# Designing a minibinder for an AAA+ ATPase domain

The binder covers a patch of strands, loops and short helical stretches on an AAA+ ATPase domain-containing protein from a Clostridiales bacterium. It has 63 residues and meets this surface with two helices joined by a loop. All structures and binding effects here are computed, and none is measured.

Target sequence: MNANRHLFLTGEPQAGKTTLINRLLARHPGWAVKGFCTYMECTPGHEAIVTVYIAPITPCDWYRKEEALAGIRLVSRREAFPGAFDRVGARILRESVGADLVIMDELGFLENEALAFQQTVLETLQGETPVLGVIKPTSTPFLDLVRGYPHVHILAVNPDDREDQYLKASRFVAAAVQYYQASQHIITHK

Starting binder, the first lead: GDEDREEDEEMREALLEMLEGLVDLIKEPKDKDDPDVDVIKALLQLFEEFAKIYAETEKRLKR

Mutations always refer to the binder, and each candidate is built on the current lead and compared with it.

## The faces of both helices

What would you expect L16R, L19E and E20L in helix 1 to do to binding?

Prediction: Probably weaken it greatly. In the current lead, both leucines rest on target L74, and E20 hydrogen-bonds to target S76. Placing charges against a hydrophobic side chain may be costly, but this candidate has no reliable pose to confirm that.

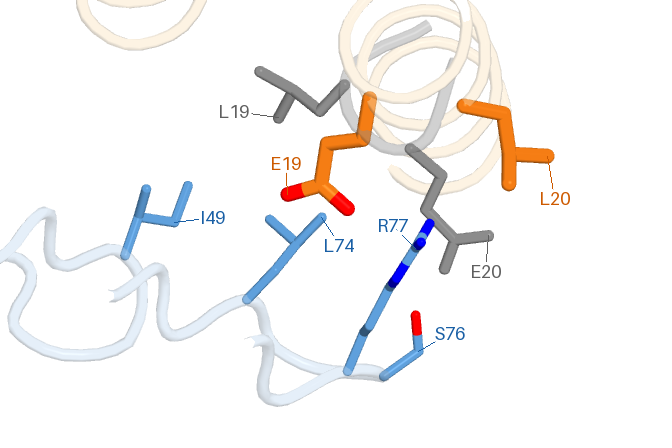
L19E and E20L overlaid on the earlier pose near target I49, L74, S76 and R77, with old side chains gray, new ones orange and target residues blue. The close-ups each come from a single predicted structure, whose polar contacts are dashed; the discussion ignores those that don't recur across predictions.

Should we expect L19V in helix 1, with V37L and L44F in helix 2, to boost binding?

Prediction: No, expect a steep decline. Binder L19 lies against target L74, V37 against target E66 and E67, and L44 grazes target Y53, E66 and L69. The candidate cannot be placed confidently, leaving the responsible mutation unknown.

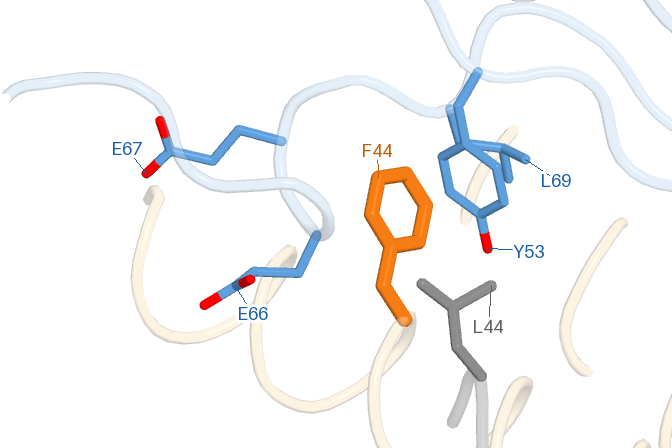
L44F near target Y53, E66, E67 and L69.

Does Y54E in helix 2 tend to improve or spoil binding?

Prediction: It tends to spoil it badly. The tyrosine covers target I49 and V75, and a charged glutamate is plausibly a poor partner for these nonpolar residues. No dependable pose emerges.

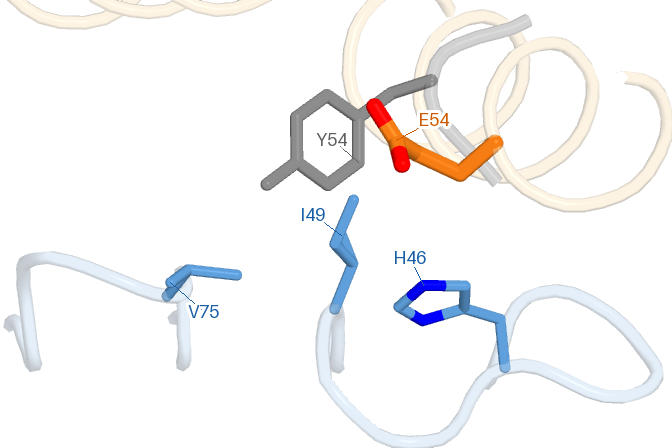
Y54E overlaid on the earlier pose near target H46, I49 and V75.

Do L44F, F47M and K52G in helix 2 improve binding?

Prediction: No, they make it much worse, and the pose becomes uncertain. Binder F47 sits on target I49, T51 and I72, while K52 only brushes target T43. Losing the ring, enlarging position 44 or loosening the helix with glycine could each contribute.

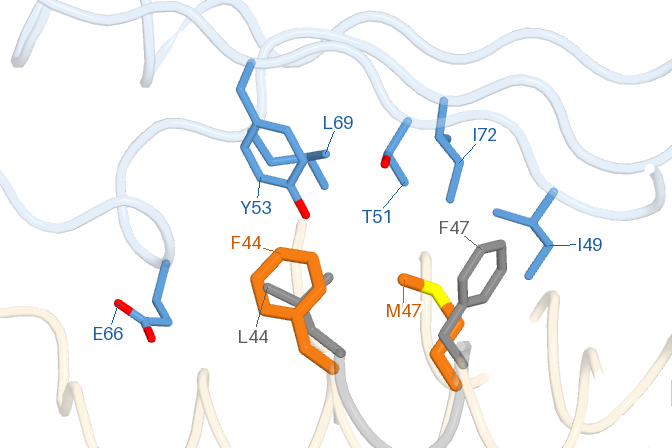
F47M and L44F near target I49, T51, Y53, E66, L69 and I72.

What might V23Y in helix 1, with V37W and A55L in helix 2, do to binding?

Prediction: Probably weaken it sharply. Binder V23 nestles against target I72, R77 and E79, and A55 against target H46. All three replacements are bulkier, so crowding is plausible, though no trustworthy pose shows it. The starting binder remains the current lead.

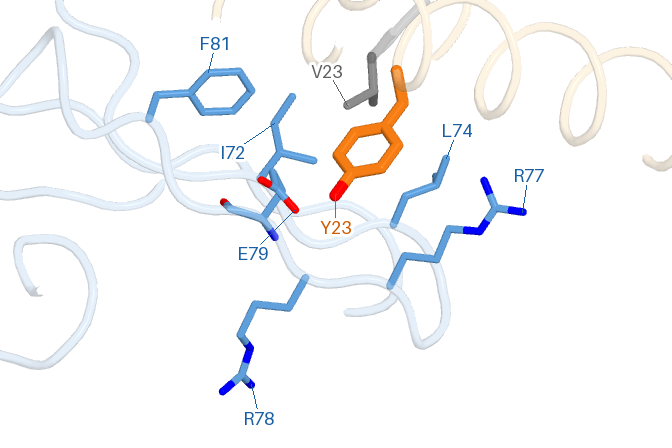
V23Y near target I72, L74, R77, E79 and F81.

## Around the target's strands

Should we expect A51R in helix 2 to boost binding?

Prediction: Yes, a large boost is likely. Alanine only touches target I49. Arginine keeps that contact and hydrogen-bonds to target T51 and the backbone of target E41 and I49. Its long reach and multiple donors apparently suit these strands.

Elsewhere, binder V23 and F47 replace L16 and L19 against target L74, binder Y54 leaves target V75, and binder E20 forms a salt bridge with target R77. A51R is carried forward.

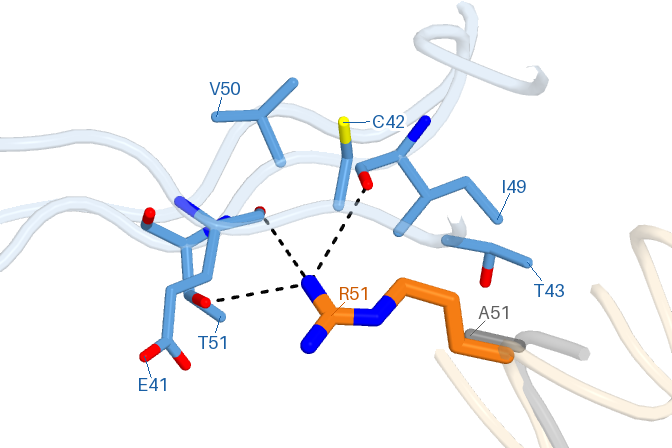
A51R near target E41, C42, I49 and T51.

Do V23T in helix 1, with V37L and E58D in helix 2, tend to improve or spoil binding?

Prediction: They tend to improve it. T23 keeps target I72 and E79 but releases L74 and R77. L37 still meets target E66 and E67, and the shorter D58 preserves a hydrogen bond to target H46.

Binder I40 gains target E66, R51 gains target C42, and K59 bonds to the backbone of target P44, although the E20 salt bridge goes. The gain may reflect a better seating of helix 2, but no single mutation can take credit. All three join the current lead.

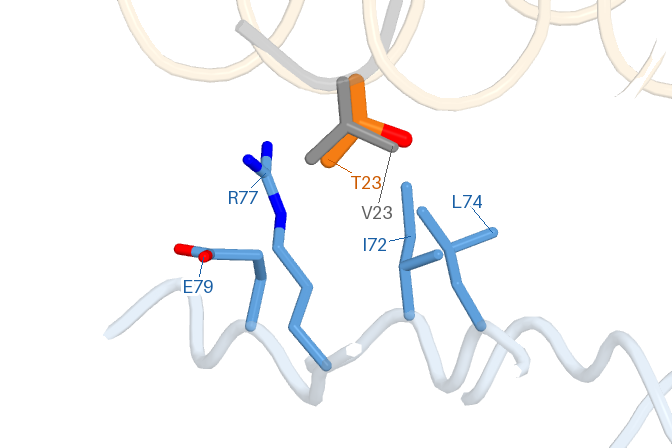
V23T near target I72, L74, R77 and E79.

Do L25Q in helix 1, P35M in the loop and K41G in helix 2 improve binding?

Prediction: No, they are roughly neutral. Position 25 has no lasting target contact, and position 35 skims target R87 either way. Glycine gives up most of the lysine's contact with target E66, at no evident cost.

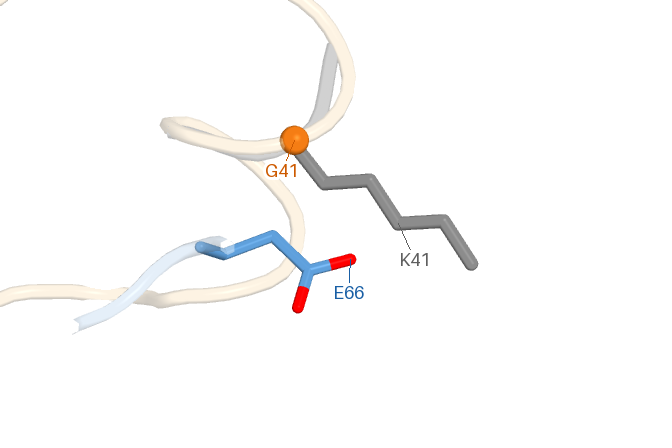
K41G beside target E66.

What would you expect from L19I in helix 1, with L37I and F47L in helix 2?

Prediction: Probably weaker binding. I19 settles onto target I49, and I37 trades target E66 for R64. Where F47 spans target I49, T51, I72 and L74, leucine scarcely reaches T51 and I72. That lost hydrophobic coverage is a likely cause, though it is not isolated.

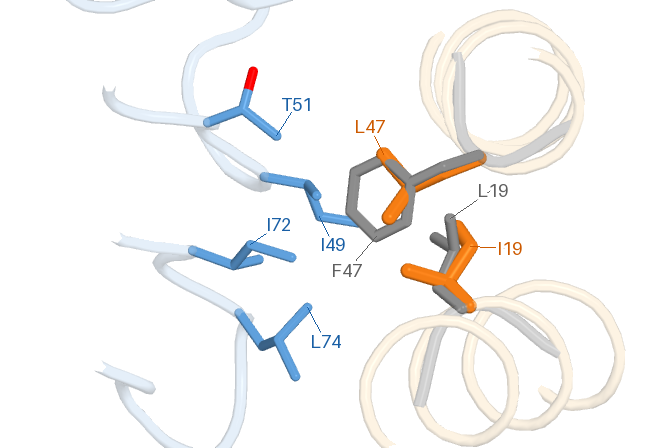
F47L and L19I near target I49, T51, I72 and L74.

## The connecting loop and helix 1

Should we expect D34A in the loop to boost binding?

Prediction: No, expect little change. Neither side chain holds a target contact, so removing the charge presumably matters little.

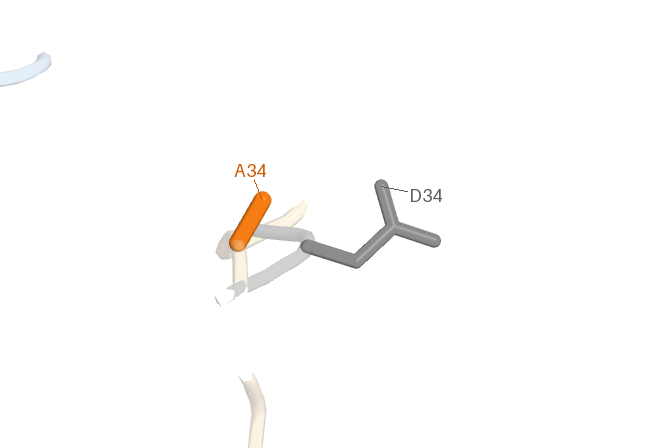
D34A, with no target residue close enough to draw.

Do E20D and D24S in helix 1, with K32H in the loop, tend to improve or spoil binding?

Prediction: They seem to do neither. D20 exchanges contacts with target L74 and S76 for a salt bridge to target R77, while S24 replaces its own bridge to R77 with a hydrogen bond. These shifts may offset each other. Position 32 stays clear of the target.

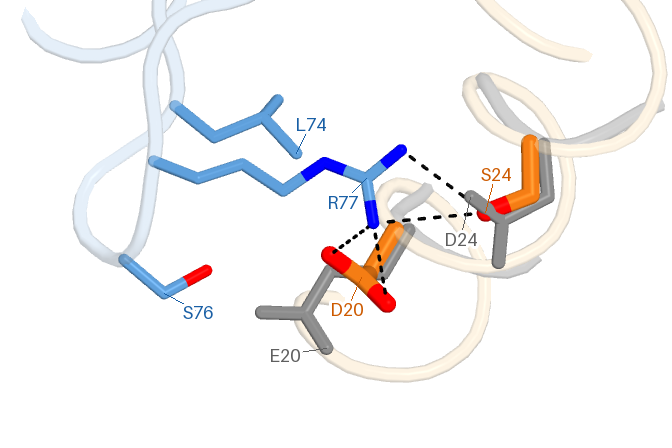
E20D and D24S near target L74, S76 and R77.

Does D33E in the loop improve binding?

Prediction: No, it is about neutral. The longer acid just reaches target R87, apparently too lightly to matter. The current lead is unchanged.

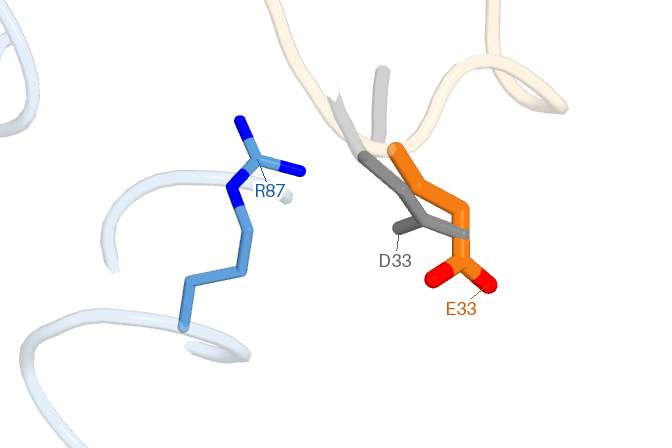
D33E near target R87.

## Along helix 2

What might E48A, R51K and K59I in helix 2 do to binding?

Prediction: Probably weaken it. A48 removes an acid from beside target E41, which would ordinarily help. However, K51 keeps the bond to that residue's backbone while losing target T51 and C42, and I59 cannot bond to target P44. The missing hydrogen bonds may outweigh any relief from repulsion.

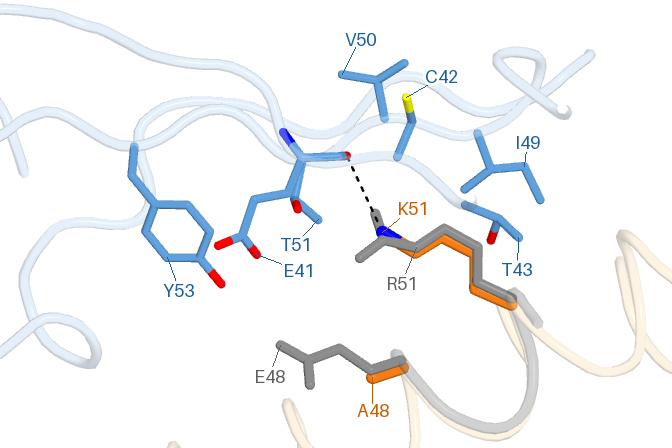
R51K and E48A near target E41, C42, I49 and T51.

Should we expect K41G alone, in helix 2, to boost binding?

Prediction: No, expect essentially no change. Contact with target E66 again fades, suggesting that this lysine contributes little.

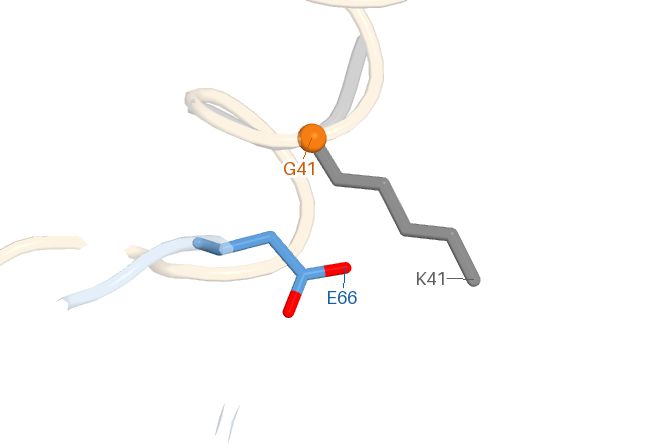
K41G next to target E66.

Do L44V, E48M and A55M in helix 2 tend to improve or spoil binding?

Prediction: They tend to spoil it severely. V44 retains target E66 and L69, M55 retains target T43 and H46, and M48 leaves target E41 for K65 and E66. Binder L37 and I40 lose their usual partners, while L37 finds target R87 and K41 pairs with target E67. Helix 2 may have shifted unfavorably, but the contacts do not identify the cause.

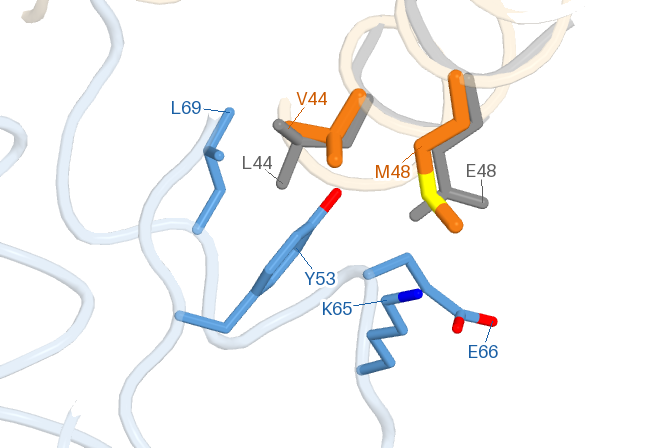
E48M and L44V near target Y53, K65, E66 and L69, with the old binder overlaid on the new pose.

## What the target wants

The best design carries V23T, V37L, A51R and E58D. It is predicted to bind far better than the starting binder, with a confidently modelled interface.

Final sequence: GDEDREEDEEMREALLEMLEGLTDLIKEPKDKDDPDLDVIKALLQLFEEFRKIYAETDKRLKR

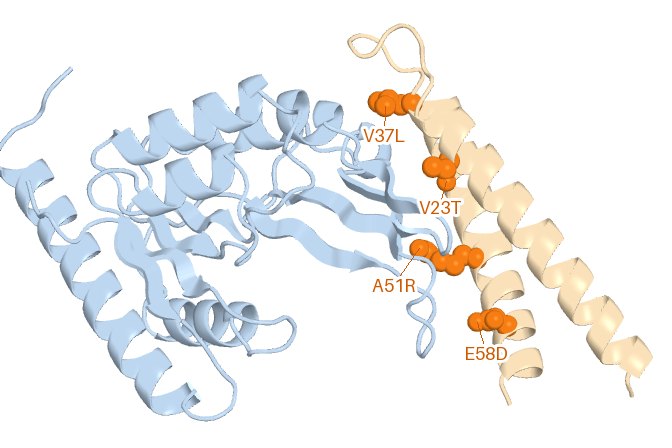
The final complex, with the target pale blue, the binder pale orange and side chains that differ from the start as orange spheres.

The predictions most clearly favor arginine at binder position 51, bonding to target T51 and the E41 backbone, and tyrosine over glutamate at 54, beside target I49.

Evidence from grouped mutations is less certain. It favors phenylalanine at 47 over the hydrophobic strand surface, small residues at 23 and 55, and leucines at 37 and 44 against target E66. Binder D58 and K59 supply hydrogen bonds to the target loop bearing H46 and P44. In helix 1, the modelled interface pairs binder D24 with target R77 and K27 with target E79, while binder I26 covers target F81.

Binder position 41 and the loop positions tried appear tolerant. The predictions discourage charges facing the hydrophobic patch, extra bulk in snug sites, and combinations that remove the ring at 47 or the arginine at 51.